Side-chain changes in a minibinder against a SpoVT-AbrB domain-containing protein

The target was a SpoVT-AbrB domain-containing protein from Thermoprotei.

Target sequence: MDGQELRQRRGAPGYRVTKLPYRVRVYLNNQVLIPANLVRVLGISGLKYAVITVSYNGILITVKGVKLLRTRHTDSRQFTIPREVREAYGIRPGDEIEIIDIKPFRLS

Starting binder sequence: EAAKLRAFYRRVRDPDIRRIILRVLRGNVRRVTFSPADPNSIYLNVEVRSESQPGTLISDRLAVPRRDIRGQ

In silico complex, binder last:
Amino acid sequence: MDGQELRQRRGAPGYRVTKLPYRVRVYLNNQVLIPANLVRVLGISGLKYAVITVSYNGILITVKGVKLLRTRHTDSRQFTIPREVREAYGIRPGDEIEIIDIKPFRLS
Amino acid sequence: EAAKLRAFYRRVRDPDIRRIILRVLRGNVRRVTFSPADPNSIYLNVEVRSESQPGTLISDRLAVPRRDIRGQ
């Protein structure tokens, strides 16, 4: 049974995602996708670093200064859930989290 | 600040909450505060500096039921 490719490209959650909160599954590399439409609506395409608030099992976690990684084929972004967060709360690839908020981060 | 979290850990009964606190204490704990959540819970607020992603600050808010805390 191979459904992985079928669910990824067309009609994927990214196409319809225009607002927060946004529910998303953690990738095998512990990264989380921010869909291109959401990036555009939030006006964050120019950000290198962000303040991201996520919810997991009723726990609210804010990561300040997390790097927004680019993808090759879309205007989506990704960020890595810090190891400290993953270890503290048992967040593993395949788990679902909810992105509550994404804001600009100023380095200085 | 870590000392505040260690003191709170000794009062918490719920083994899952205790486990989370121990894991948080492995990090570079910068700030620990407590705030009201609802009549039956308090918020434990912890700020940790990430070592795995330098420059990143992690702020956690965990609701702890009051019944799980010894000594009120």

All complexes described here were modeled, and the binding outcomes were predicted from those models rather than measured.

The first candidate carried Q53R, and computed binding went down sharply. From a binder loop, Q53 had hydrogen-bonded to the backbone of target T80 and rested against target P82. With arginine, the binder could no longer be placed reliably on the target. The longer, charged side chain probably could not reach that backbone in the same geometry as the neutral amide. The starting design remained the running best.

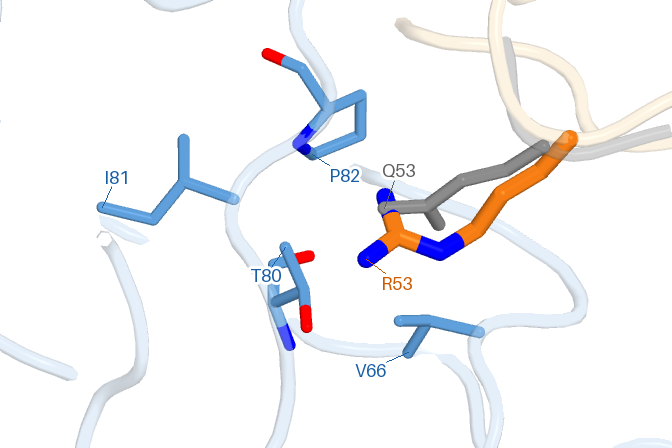
Q53R laid onto the earlier design's pose near target V66, T80, I81 and P82, with the old side chain in gray, the new one in orange and target residues in blue. These views use one predicted model apiece and draw its polar contacts as dashes; the text counts only contacts that most of the models share.

With G27H, computed binding went up. The glycine, in a binder loop, had made no consistent contact with the target, whereas histidine lay against E84 on a target helix. The gain plausibly came from covering more surface with a ring polar enough to suit an acidic neighbor. G27H was carried forward in the running best.

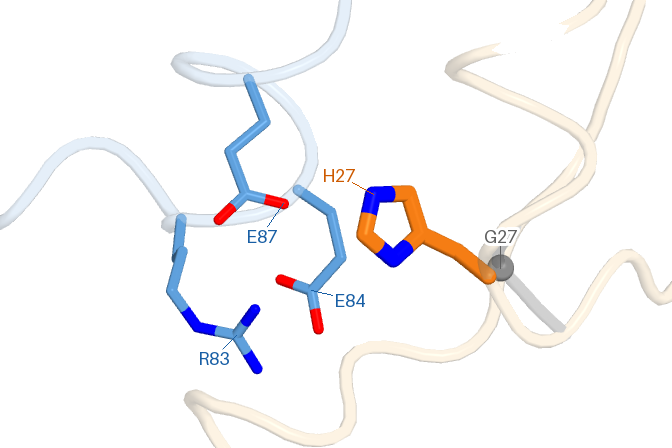
G27H with target R83, E84 and E87.

R61E sent computed binding far down and was dropped. R61, on the binder's third strand, had paired its backbone with that of target L60 and also leaned on that residue, and the variant gave no trustworthy complex. Glutamate can make the same backbone bond, so the cause may have been the loss of arginine's long aliphatic stem or the reversal of charge.

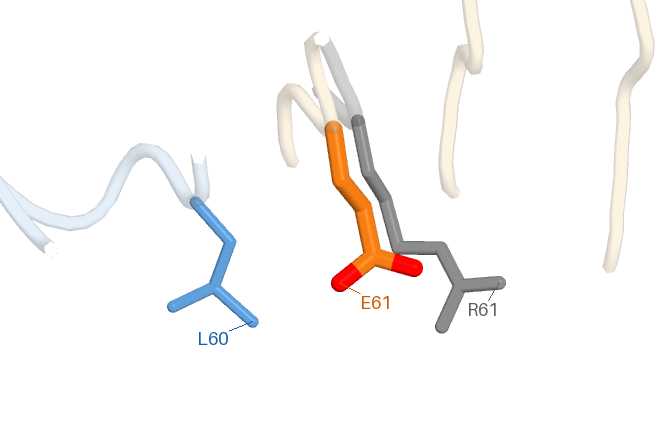
R61E beside target L60.

The next candidate, S52T, lowered computed binding steeply. In the running best, binder loop residue S52 hydrogen-bonded to the backbone of target R83 and engaged target E84 through both its own backbone and its side chain. Threonine kept the hydroxyl, yet no dependable binding mode emerged. A branch so close to the main chain may have crowded this closely fitted loop or turned the hydroxyl away from its partners.

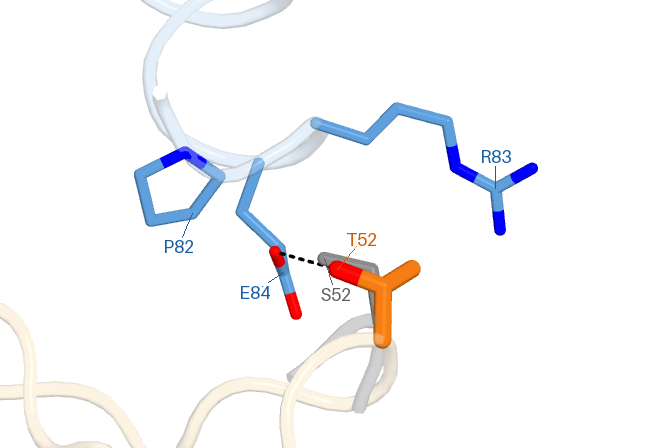
S52T with target P82, R83 and E84.

When D60K was tried, computed binding fell a long way. D60, on the binder's third strand, had sat against target Y89 and hydrogen-bonded to it, while the lysine variant's position on the target was uncertain. Lysine cannot accept a hydrogen bond from a tyrosine hydroxyl, but it also brings much more length and a positive charge, either of which could have been hard to accommodate beside the ring.

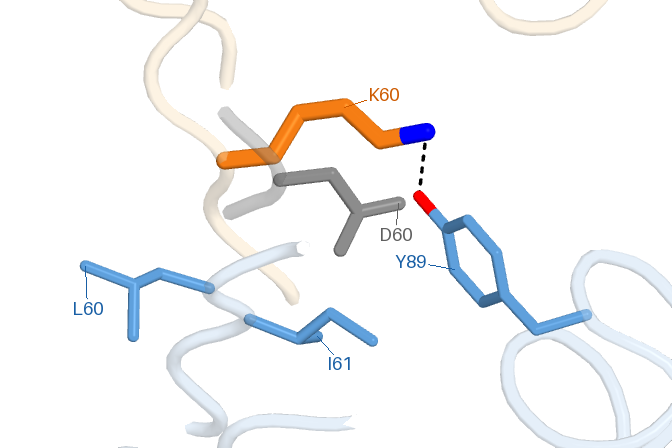
D60K near target L60, I61 and Y89.

I20L brought a large drop in computed binding. I20 had reached from the binder's second helix to press on target Y89, and with leucine there was no convincing docked arrangement. The two side chains match in size and are similarly hydrophobic, which pointed to shape: moving the branch one carbon outward may have spoiled the fit against the tyrosine or within the binder itself.

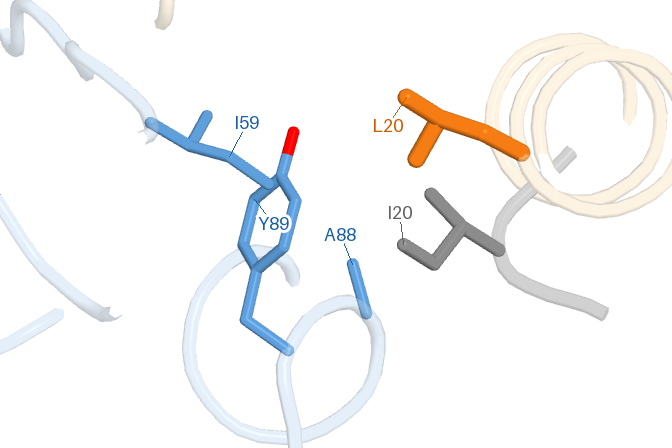
I20L with target I59, A88 and Y89.

With T56Q, computed binding went down heavily. T56, in the loop leading into the binder's third strand, had formed a hydrogen bond with the backbone of target G65. Glutamine can also form hydrogen bonds, but the variant found no well-defined place on the target. Polarity alone was apparently insufficient, and threonine's compact, branched shape may have mattered more.

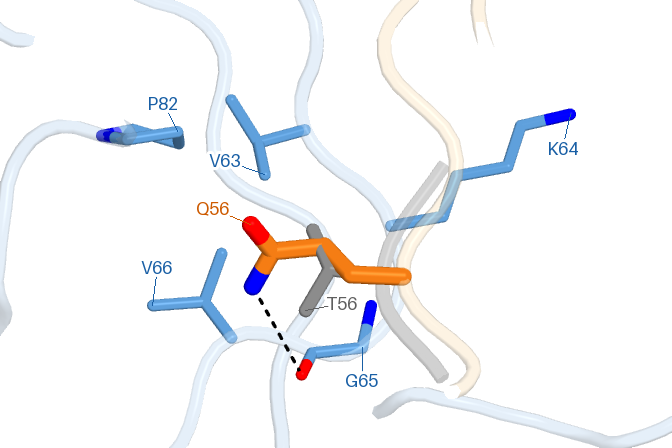
T56Q alongside target V63, K64, G65, V66 and P82.

T56K, at the same position, also took computed binding far below the running best. No reliable complex remained to show what had replaced threonine's bond to target G65. Lysine is long and flexible like glutamine, so it may have fitted poorly for the same reason, with its charge near target K64 a possible further cost.

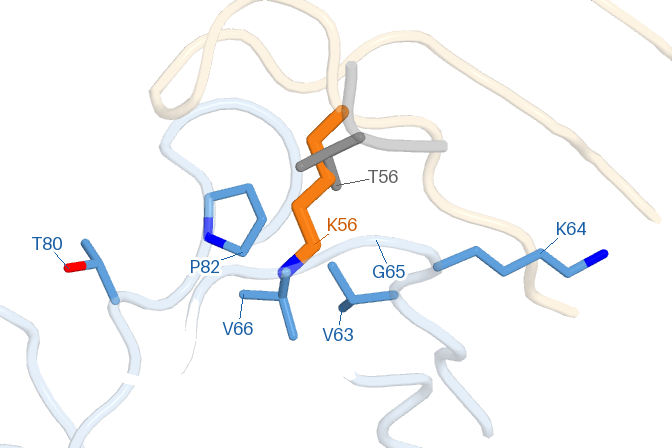
T56K laid onto the earlier design's pose, with target V63, K64, G65, V66, T80 and P82.

S52E moved computed binding down. The binder loop kept its bond to the backbone of target R83 and its own backbone bond to target E84. The glutamate also lay against target P82 and R83 and formed a salt bridge with target R86, while binder V48 gained contact with target E84. However, serine's side-chain bond to E84 was gone, and two negative charges now sat close together. That exchange seemed to outweigh the added contacts, and serine stayed.

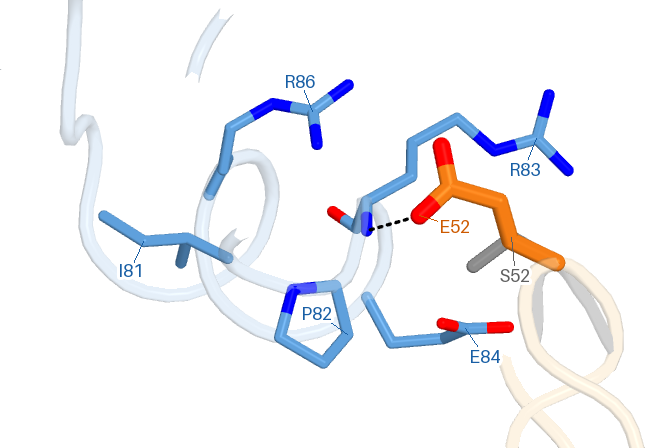
S52E among target I81, P82, R83, E84 and R86.

T56V raised computed binding. Threonine's hydrogen bond to target G65 disappeared, and valine only grazed the target strand from V63 to V66, so the contacts alone did not explain the gain. Valine has nearly the same shape as threonine, with a methyl in place of the hydroxyl. Unlike glutamine or lysine, it kept the branch at the beta carbon, which favors an extended backbone and may have steadied the start of the binder strand. The running best became G27H+T56V.

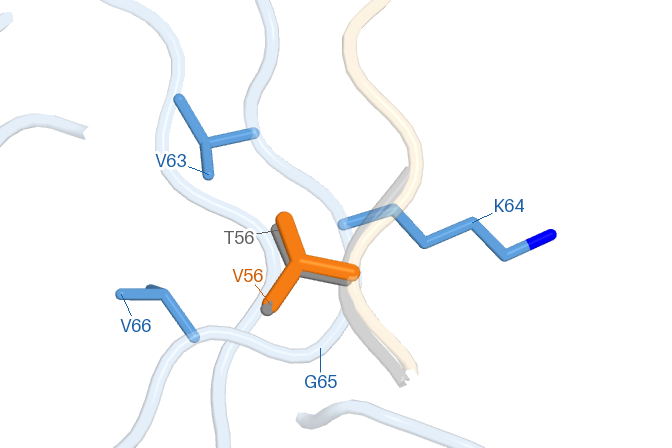
T56V beside target V63, K64, G65 and V66.

On that background, D60A made computed binding go up. Aspartate had touched target I61 and Y89 and hydrogen-bonded to the tyrosine. Alanine retained only the nonpolar contact with Y89, and binder V24, on the second helix, now met that residue as well. Taken with the lysine result, this suggested that a small, uncharged group suited this largely hydrophobic patch, where aspartate's hydrogen bond may not have repaid the cost of partly burying a charge. The running best was now G27H+T56V+D60A.

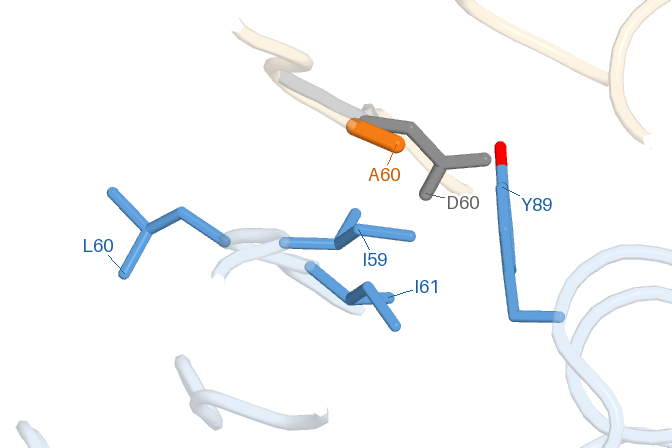
D60A with target I59, L60, I61 and Y89.

R23A left computed binding about where it was. R23, on the binder's second helix, had rested on target A88, and alanine did likewise. The contact therefore seemed to need little beyond the base of the side chain, with no clear contribution from the charged tip. The change was not kept.

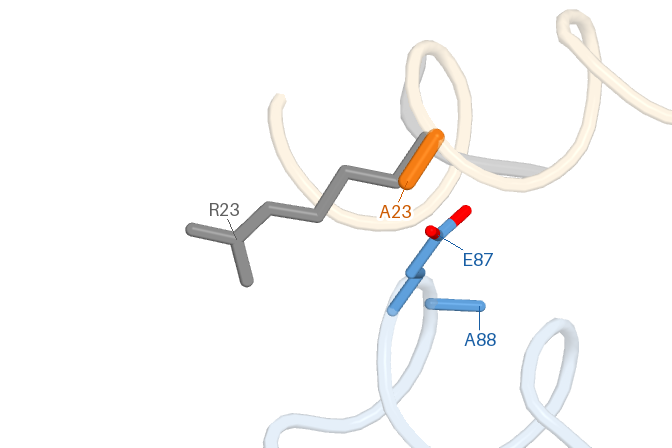
R23A near target E87 and A88.

With V56D, computed binding dropped sharply. Valine had brushed target V63 through V66 and P82, whereas aspartate held no lasting contact. The interface shifted elsewhere too: binder H27 lost a hydrogen bond it had been making to target E87, and binder S52 lost both its bond to and its packing against target R83. New contacts from binder I58 to target E84 and from binder A60 to target I61 did not compensate. A charged residue without the beta branch may have altered the loop enough to reseat the binder.

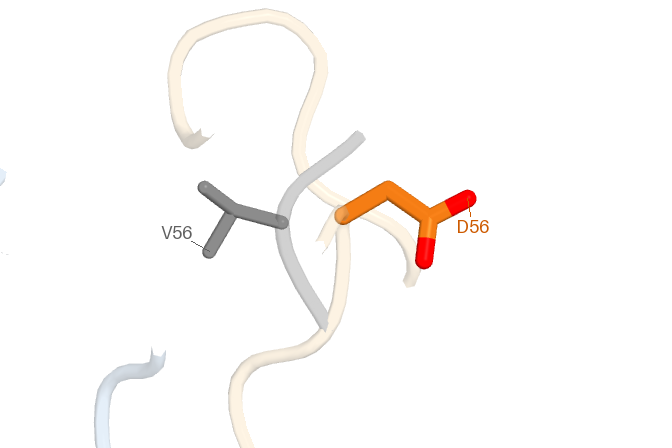
V56D with the old binder laid onto the new pose and no target residue close enough to be drawn.

The R23M candidate showed essentially unchanged computed binding. Methionine preserved arginine's contact with target A88 and extended along the helix to target E87. That extra reach brought no evident benefit, perhaps because a nonpolar side chain gains little from lying against a glutamate, and the running best kept R23.

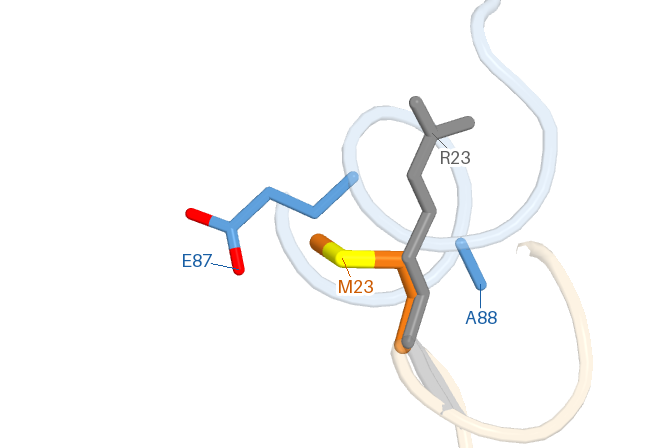
R23M beside target E87 and A88.

After S50A, computed binding held steady. The serine, in a binder loop, had hydrogen-bonded to target E84, and alanine made only glancing contact there. This bond appeared dispensable, possibly because binder E51 and S52 also engaged the same glutamate. Alanine offered no advantage and was not carried forward.

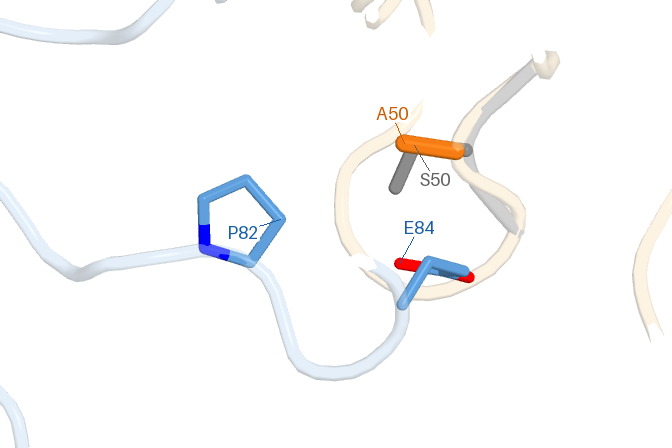
S50A with target P82 and E84.

E47Q made no appreciable difference to computed binding. E47, on the binder's second strand, had only just reached target K64, and glutamine had no persistent target contact. Although glutamate and lysine carry opposite charges, this pair apparently contributed little, and the running best stayed as it was.

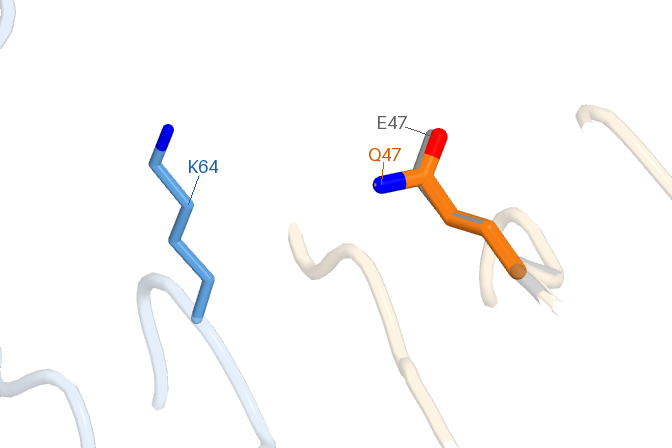
E47Q near target K64.

With E51Q, computed binding again stayed level. This binder loop residue hydrogen-bonded to target E84 through its backbone, and glutamine preserved the bond. A main-chain interaction would be expected to survive such a similar side chain, and removing the charge brought no clear gain, so E51 was retained.

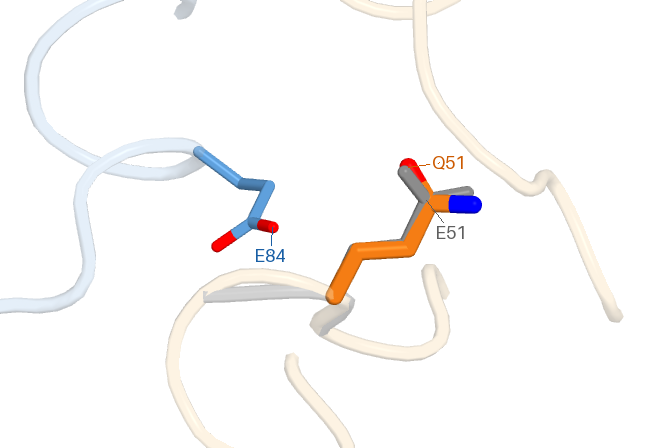
E51Q beside target E84.

S50Y drove computed binding down by a wide margin. Where serine had hydrogen-bonded to target E84, tyrosine left the binder without a credible placement. Alanine had already given up that bond at no apparent cost, so bulk was the likelier problem: an aromatic ring probably did not fit between the binder loop and the target helix.

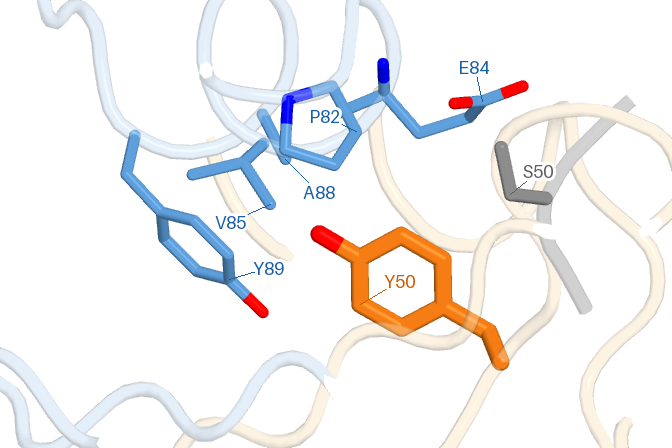
S50Y laid onto the earlier design's pose, with target P82, E84, V85, A88 and Y89.

R23L kept computed binding roughly the same and was not adopted. Leucine sat against target A88, just as arginine, alanine and methionine had. With such different side chains faring alike, binder position 23 looked like a tolerant site with room to spare.

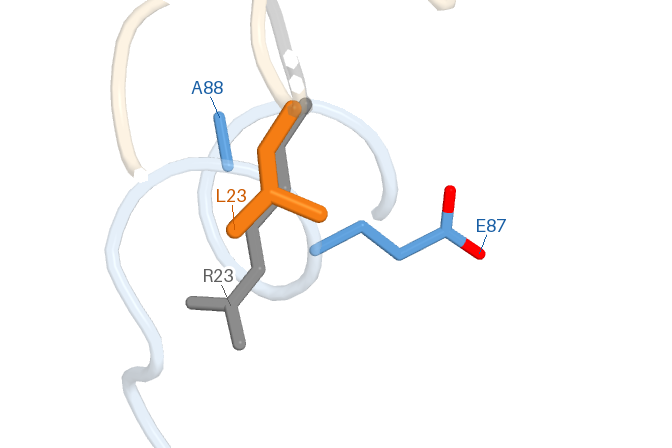
R23L with target E87 and A88.

The best design overall was G27H+T56V+D60A, with a confidently modeled interface and computed binding far above that of the start.

Final binder sequence: EAAKLRAFYRRVRDPDIRRIILRVLRHNVRRVTFSPADPNSIYLNVEVRSESQPGVLISARLAVPRRDIRGQ

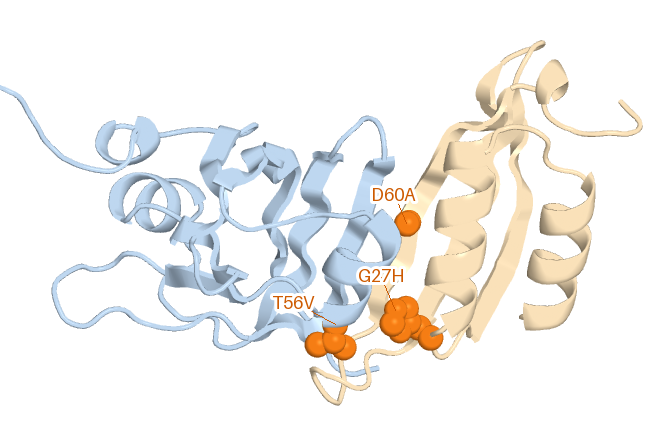
The whole final complex, with the target in pale blue, the binder in pale orange and the side chains that differ from the start as orange spheres.

Taken together, the predictions favored a binder that paired with a target strand while covering the neighboring helix. Binder L57, S59 and R61 made backbone bonds to target K64, T62 and L60, respectively, with binder I58 against target P82 and V85 and binder L62 against target I59. Of these binder positions only 61 was varied, and arginine was much preferred to glutamate. Around target Y89, the models favored a closely fitted nonpolar group of binder I20, V24 and A60. Isoleucine suited position 20 far better than leucine, and alanine suited position 60 better than either charged residue.

Along target T80 to E87, the predictions favored well-placed polar side chains on the binder: glutamine at 53 and serine at 52 to reach the target backbone, a small residue such as serine or alanine at 50, and histidine at 27 to lie against target E84 and hydrogen-bond to target E87. Binder position 56 did best with a compact, beta-branched side chain, valine ahead of threonine. Binder positions 23, 47 and 51 tolerated the changes tried.

The choices to avoid in the binder, as far as these predictions went, were a bulky ring at 50, a beta branch or an acid at 52, arginine at 53, a long or charged side chain at 56, and a charge at 60. Shape and local chemistry were better guides to computed binding than the mere presence of a hydrogen bond or salt bridge.